Q: The target is a bacterial BrnT family toxin, with this sequence: MDIELDTEKDAINRAKHGFPLALGLIVLENRVGDVADPREYVSEFGTEYRRLAFGMIGGRLFVCVYTMRGETYRLISVRKANKREQRTWLR

The starting binder is a nanobody, numbered sequentially along its chain: QVQLQESGGGLVQAGGSLRLSCAASGSTSPPEYMGWYRQAPGKQRELVAVIVGGRTFYADSVKGRFTISRDNAKNTVYLQMDSLRPEDTAVYYCNAAEDLTNLPLYWGQGTQVTVSS

Here is the predicted structure of the unmutated complex.
């Protein structure tokens, strides 16, 4: 799979969530779920549609937010899944 | 606790090559995540390359010119830098995480790379 990430997004993710954005690669490779993000993201160029991938790293569920550019995954953020998400995907 | 030591920096002419090394010590197993960042004067520290889960990733600015690799027997990660440009001038920092699920990331003290035109 082809992956794209922005150095600015990486810096934001490290500051906000404490993880390097490249961890999103592992989340995507180990997905147990993948859904459309119900939130709409509006920019000066229109609405951006994002997806949430849920995947396991070292026995813990993580979430990677991404968009598609053709067949390329553009990573936006990566974080640990919250308790509600864990209940949904780790039944 | 992991301790990181970078080496291999120096002064090189544009178009030249350098190989950076980052040795990890203080752990009984190789770190699951190792990577290289760089910081030029007056700029934010930015990702250069990472190796995790047997996969590699490169920033667009270095793709095709830099190669990250590791030697698990020596607990060492390398950054081969070819076709160097003046804009590659920066302090290069190694970082690592023993466990991908726990923070913080460990950082080395950095090694200076200077590329003259």
């Amino acid at each position: 799979m082809d992956i794209e990430l922005d150095t600015e997004k990486d810096a934001i993710n490290r500051a906000k969530h404490g993880f390097p954005l490249a961890l999103g690669l592992i989340v995507l490779e180990n997905r147990v779920g993948d859904v459309a993000d119900p939130r709409e993201y509006v920019s000066e160029f229109g609405t951006e549609y994002r997806r949430l991938a849920f995947g396991m790293i070292g026995g813990r569920l993580f979430v990677c937010v991404y968009t598609m550019r053709g067949e390329t995954y553009r990573l936006i953020s990566v974080r640990k899944a919250n308790k509600r998400e864990q209940r949904t995907w780790l039944r | 606790q992991v301790q990181l030591q970078e080496s291999g920096g120096g002064l090189v002419q544009a178009g030249g090559s350098l190989r950076l090394s980052c040795a990890a010590s203080g752990s009984t197993s190789p770190p699951e995540y190792m990577g290289w960042y760089r910081q030029a004067p007056g700029k934010q520290r930015e990702l250069v390359a990472v190796i995790v889960g047997g996969r590699t990733f490169y920033a667009d600015s270095v793709k095709g010119r830099f190669t990250i690799s590791r030697d698990n027997a020596k607990n060492t990660v390398y950054l081969q830098m070819d076709s160097l440009r003046p804009e590659d001038t920066a302090v290069y920092y190694c970082n690592a995480a023993e466990d991908l699920t726990n923070l913080p990331l460990y950082w080395g003290q950095g090694t200076q790379v200077t590329v003259s035109s």

What is the site like?

A: On the target, P20, L23, I26, I57 and nearby L5 offer a nonpolar surface, bordered by charged residues such as D10, R14 and E29. The nanobody meets it with all three CDR loops and part of its framework. All structures and binding effects here are computed, not measured. Each mutant is compared with the template, meaning the best design so far.

Q: Is binding diminished in the L105I mutant?

A: No, it is predicted to be about the same. In the binder's CDR3, leucine and isoleucine both rest against target P20, so their different branching seems to matter little. The template keeps L105.

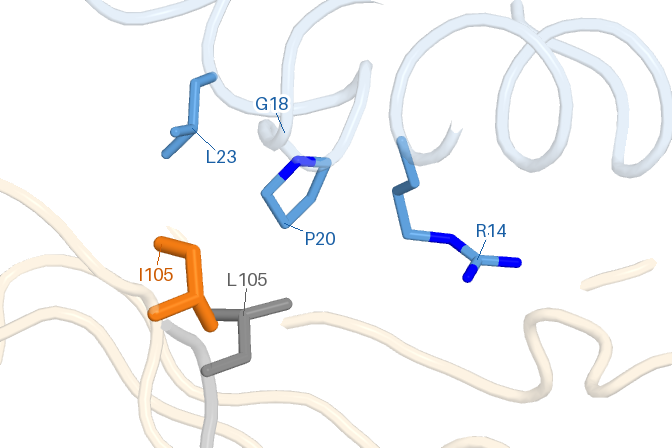
L105I near target R14, G18, P20 and L23, with the old side chain gray, the new one orange and target residues blue. Throughout, dashed lines are the polar contacts of just the one model drawn; the text goes by what most predictions agree on, which may be fewer bonds.

Q: Does Y33N damage the interface?

A: Yes, predicted binding suffers badly. Y33, in CDR1, lies against target P20, whereas the mutant cannot be placed on the target with confidence. Aromatic rings stack well on proline, and a small polar asparagine probably cannot supply that surface. Y33 stays.

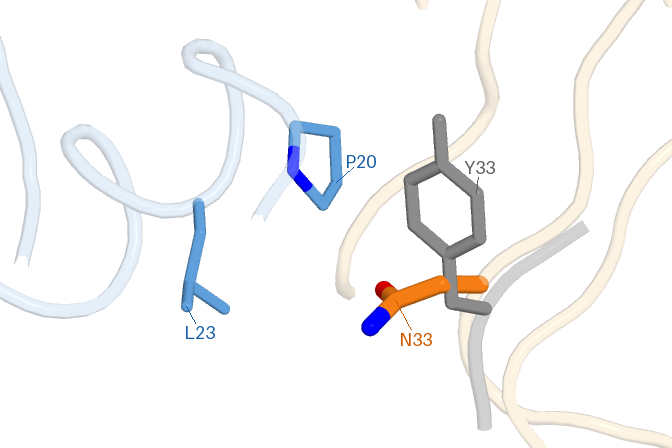
Y33N beside target P20 and L23.

Q: Which way does affinity move with R55L+L103G?

A: Sharply downward in the prediction, with no reliable binding arrangement. In the template, R55 of CDR2 touches target L25 and forms a salt bridge with E29, while L103 of CDR3 covers target G18 and F19. The replacements remove a charge and a nonpolar side chain together, so either could be responsible. Neither is kept.

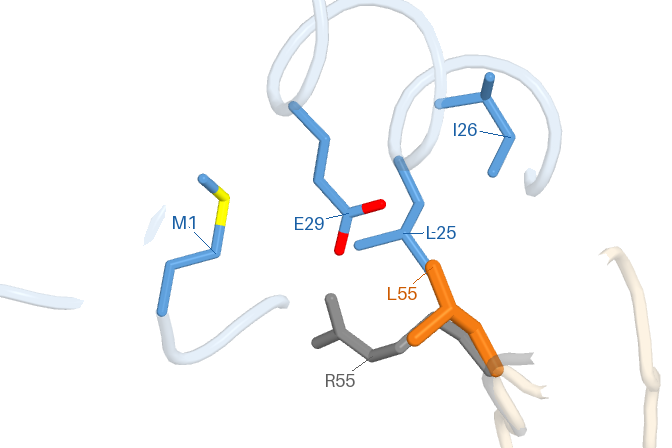
R55L near target L25, I26 and E29, with the mutant overlaid on the template's pose.

Q: How does F57Y affect recognition of the target?

A: Predicted recognition improves. This CDR2 ring keeps its contact with target L5 and now reaches I3 too. Elsewhere, framework Q44 and E46 meet target T7, and binder L105 meets target R14. Tyrosine preserves the ring while adding a hydroxyl, which may seat the binder a little differently. This mutant becomes the template.

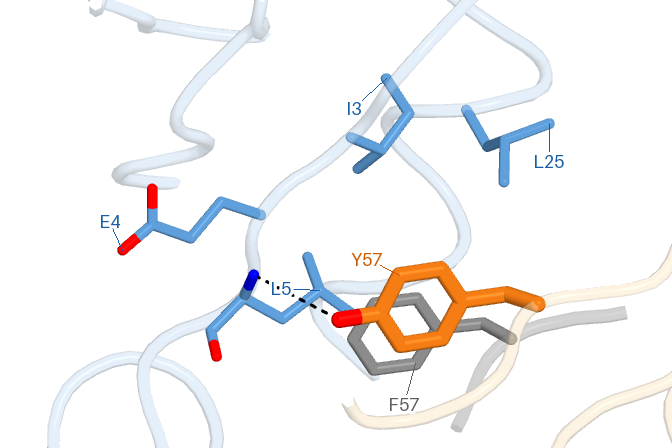
F57Y beside target I3, E4, L5 and L25.

Q: What is the verdict on P104R: tighter, looser or the same?

A: Looser, as modelled. Neither residue at this CDR3 position touches the target consistently, but the neighbors shift. Binder T101 loses target F62 and its backbone hydrogen bond to K80, and binder L103 trades target G18 for L23 and F62. Proline's rigidity may help shape the loop in this template, which stays unchanged.

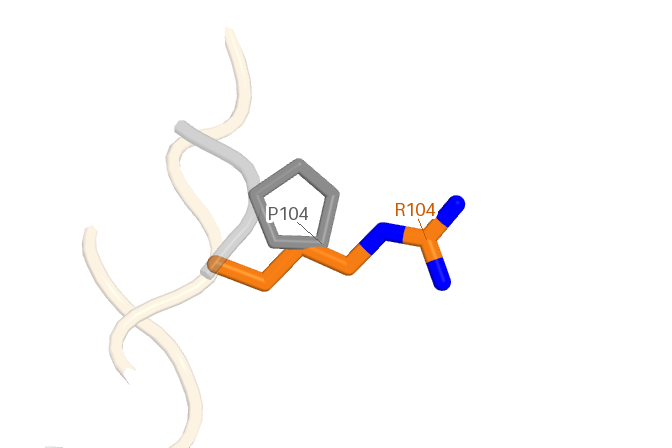
P104R, with no target residue near enough to be drawn.

Q: What happens to binding with L100V?

A: It is expected to stay put. L100, in CDR3, spans target L23 and I57, while the shorter valine reaches only L23. That lost contact apparently costs little. The template retains leucine.

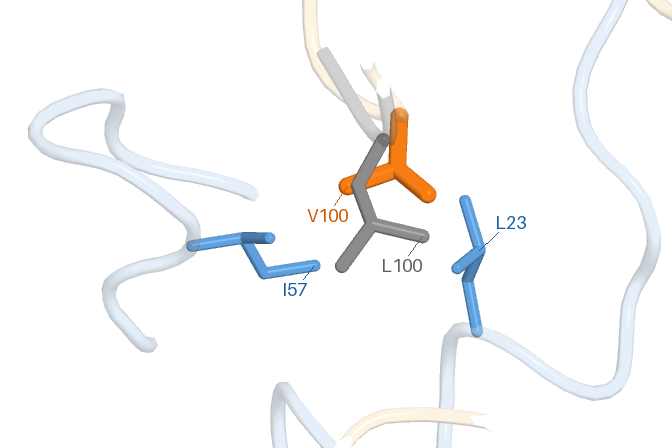
L100V beside target L23 and I57.

Q: Does L103F diminish binding?

A: No, predicted binding is enhanced. Leucine touches target G18 and F19, whereas phenylalanine lies against F19 and P20. A flat aromatic face plausibly suits those two rings better, even though binder T101 loses contact with target F62. F103 joins the template.

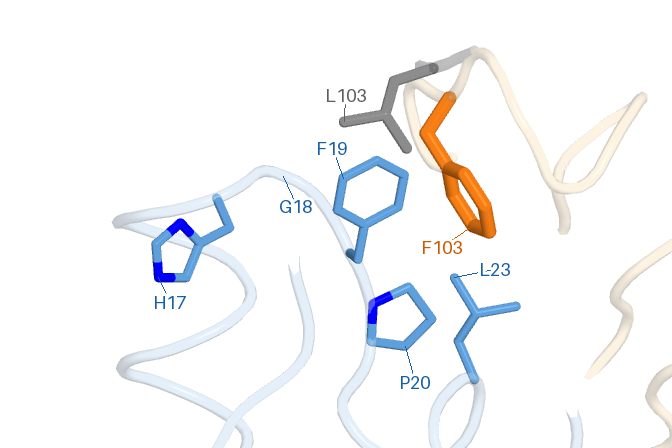
L103F near target G18, F19, P20 and L23.

Q: Is the interface harmed by V52Q+Y57S?

A: Yes, severely in the prediction, which yields no trustworthy complex. In the template's CDR2, V52 contacts target I26, and Y57 covers I3 and L5. Both replacements offer polar groups to greasy partners, a likely problem, though their separate effects are unknown. Both are dropped.

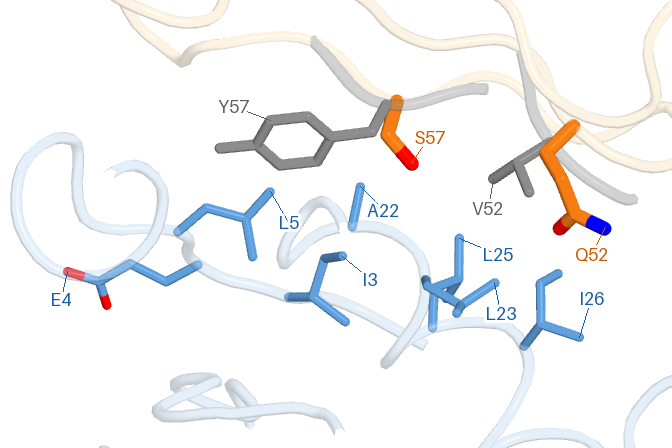
V52Q+Y57S near target I3, L5 and I26, with the mutant overlaid on the template's pose.

Q: In which direction does T101V+L105D take affinity?

A: Upward, by prediction. In CDR3, T101 touches target I57 and G58; valine touches G58 and R60 and preserves the backbone hydrogen bond to K80. L105 leans on target R14 and P20; aspartate instead forms a salt bridge with R14.

Binder N95 and N102 also gain hydrogen bonds to target R14 and K80, respectively, while framework Y37 loses its hydrogen bond to D10 and its close fit against D10 and R14. The charge pairing may help, but neither replacement can take the credit alone. Both enter the template.

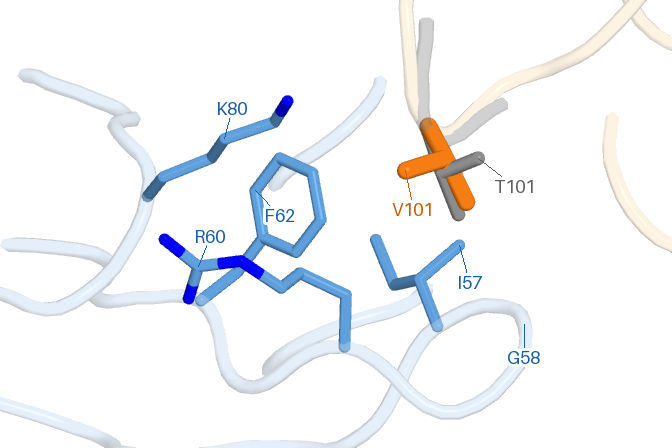
T101V among target I57, G58, R60, F62 and K80.

Q: What does G53L+F103M do to recognition?

A: Predicted recognition suffers. G53, in CDR2, only grazes target I26, and leucine makes fuller contact. Methionine still meets target F19 and P20, but without a ring. Binder Y33, Y37 and R55 gain contacts, while CDR3 loses some with target I57, G58 and K80. That loosening may explain the decline, though the two replacements are not separated. The template stands.

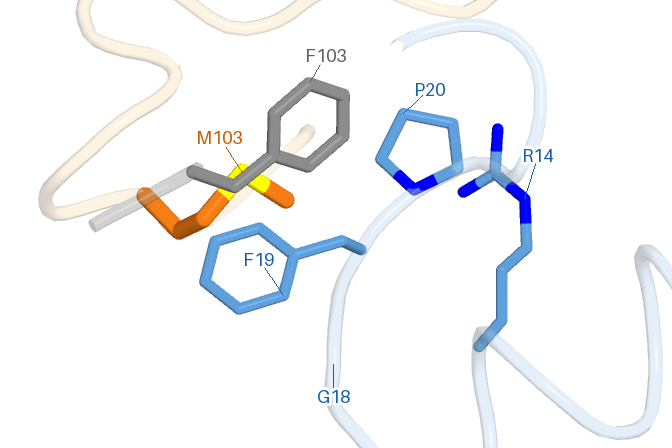
F103M near target R14, G18, F19 and P20.

Q: Is G53K tighter, looser or the same?

A: About the same, computationally. Lysine reaches target I26, which glycine scarcely brushes, presumably using the hydrocarbon part of its side chain. There seems to be room here, but this extra contact brings no clear benefit. G53 stays for now.

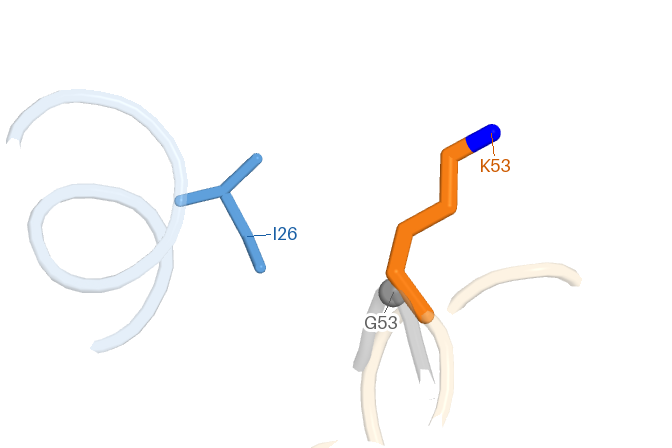
G53K beside target I26.

Q: What becomes of binding with V101Y?

A: It likely goes down. Tyrosine keeps the contact with target R60 and the backbone hydrogen bond to K80, but loses G58. A compact side chain probably nestles against this target loop more easily than a large ring. V101 remains.

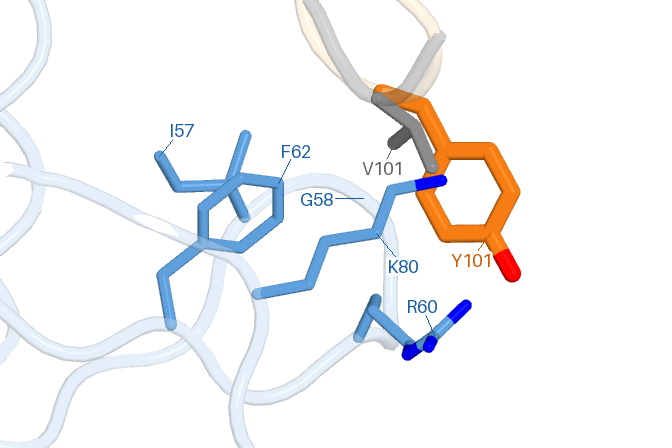
V101Y near target G58, R60 and K80.

Q: Is binding reduced with G53V+L100P?

A: Yes, the predicted drop is large. Valine adds contact with target I26, but proline holds only L23, giving up I57. Binder V101 loses target G58, and both V101 and N102 lose their hydrogen bonds to K80, although Y37 regains its bond to D10. Since L100V loses I57 at little cost, proline may be distorting CDR3, but G53V could contribute. Neither is kept.

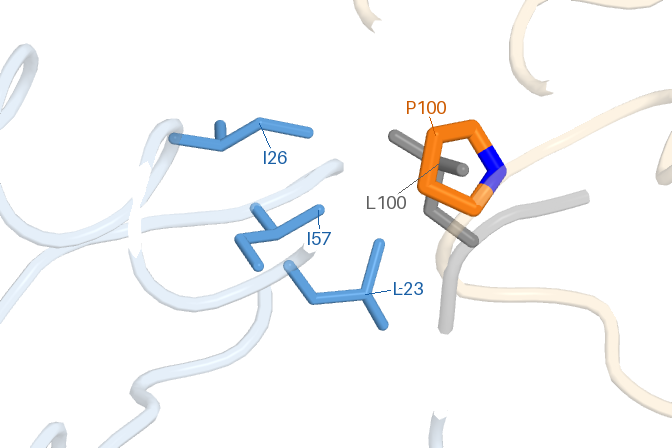
L100P near target L23, I26 and I57.

Q: Does L100F hurt the interface?

A: Yes, binding is expected to suffer. Phenylalanine touches the same target residues as leucine, L23 and I57, so the contacts do not explain the decline. With valine tolerated, the ring may simply be too bulky. L100 stays.

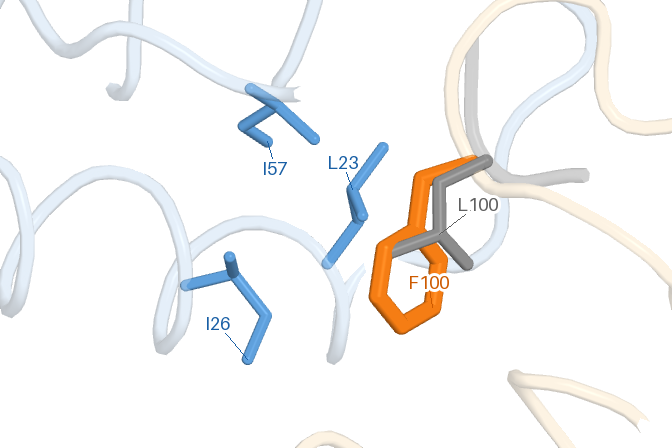
L100F beside target L23, I26 and I57.

Q: Where does affinity go with Y33D+R55Y?

A: Far downward in the prediction, and no dependable placement emerges. Aspartate replaces the ring lying on target P20. Tyrosine replaces the arginine that touches target L25 and E29, and cannot form its salt bridge. Given Y33N, losing the ring might be enough, so the cost of R55Y is unknown. The template is unchanged.

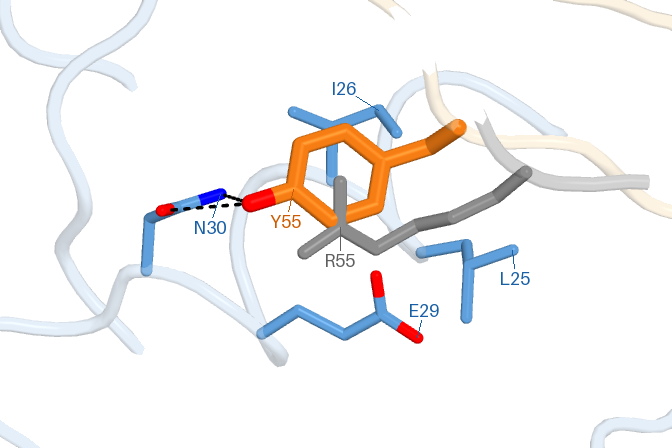
R55Y near target L25, I26, E29 and N30.

Q: How does recognition respond to Y33N+G53Q+V101G?

A: Predicted recognition suffers greatly, again without a credible complex. The mutant gives up the ring on target P20, puts glutamine near I26, and removes the side chain that meets G58 and R60. Y33N is very damaging alone in the starting design, so little can be inferred about the other two. None is carried forward.

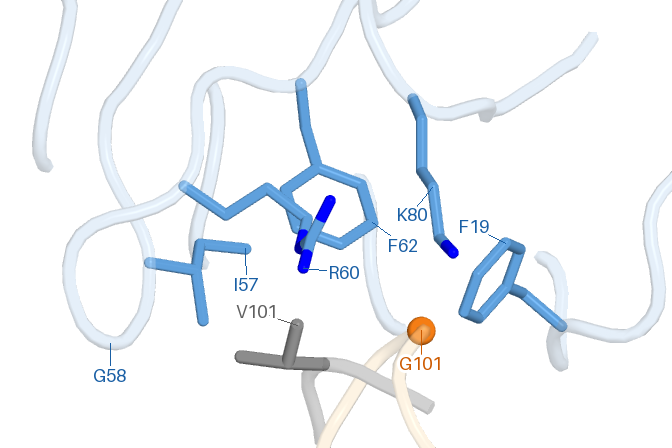
V101G near target I57, G58, R60 and K80.

Q: What is the verdict on G53L+N95Y+P104R?

A: Tighter, as modelled. L53 settles against target I26, which glycine hardly reaches. At the base of CDR3, position 95 exchanges a hydrogen bond to target R14 for ring contact with P20. Position 104 still has no lasting target contact. Binder Y37 recovers its interactions with target D10 and R14, and R55 gains I26, while the D105 salt bridge and N102's hydrogen bond to K80 disappear.

G53L and P104R each appear in earlier mutants predicted to be weaker, which makes N95Y a tempting explanation, but it is never tested alone and the context differs. All three enter the template.

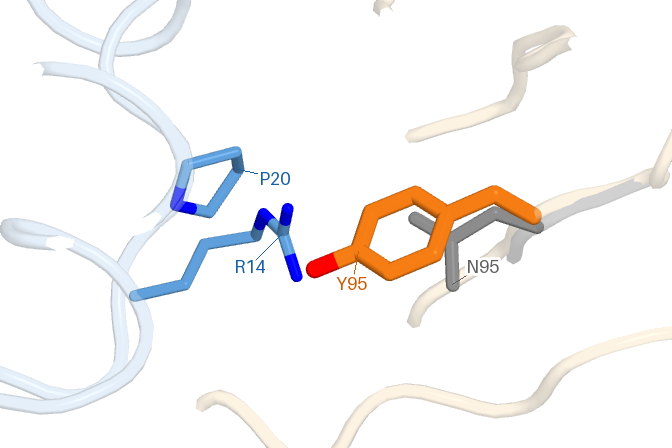
N95Y beside target R14 and P20.

Q: Which design is best overall?

A: This last template, predicted to bind far better than the start, with a confidently modelled interface. It carries G53L+F57Y+N95Y+T101V+L103F+P104R+L105D: QVQLQESGGGLVQAGGSLRLSCAASGSTSPPEYMGWYRQAPGKQRELVAVIVLGRTYYADSVKGRFTISRDNAKNTVYLQMDSLRPEDTAVYYCYAAEDLVNFRDYWGQGTQVTVSS

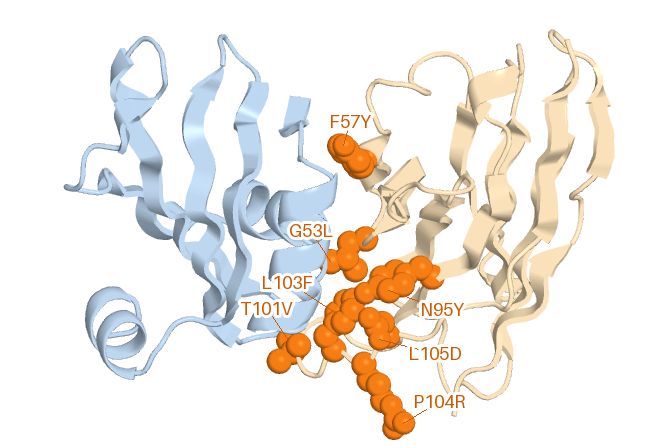
The whole final complex, with the target pale blue, the binder pale orange and side chains that differ from the start as orange spheres.

Q: What does this target want from a binder?

A: The predictions favor aromatic rings around target P20. Binder Y33 has the clearest support, F103 improves on leucine, and Y95 joins them, its own contribution uncertain. They also favor tyrosine at binder 57, against target I3 and L5, and moderately sized aliphatic side chains in CDR3: leucine or valine at 100 by target L23, and a compact residue at 101, whose backbone bonds to K80. Nonpolar V52 and L53 cover target I26.

At the polar rim, the best model pairs binder R55 with target E29 and binder Y37 with D10 and R14, though neither is tested alone. The D105 salt bridge does not persist, so it appears dispensable.

The predictions disfavor small polar residues at binder 33 and large rings at 100 or 101. Evidence from combined replacements also suggests caution with proline at 100, polar residues at 52 and 57, and removing the charge at 55 or the ring at 103.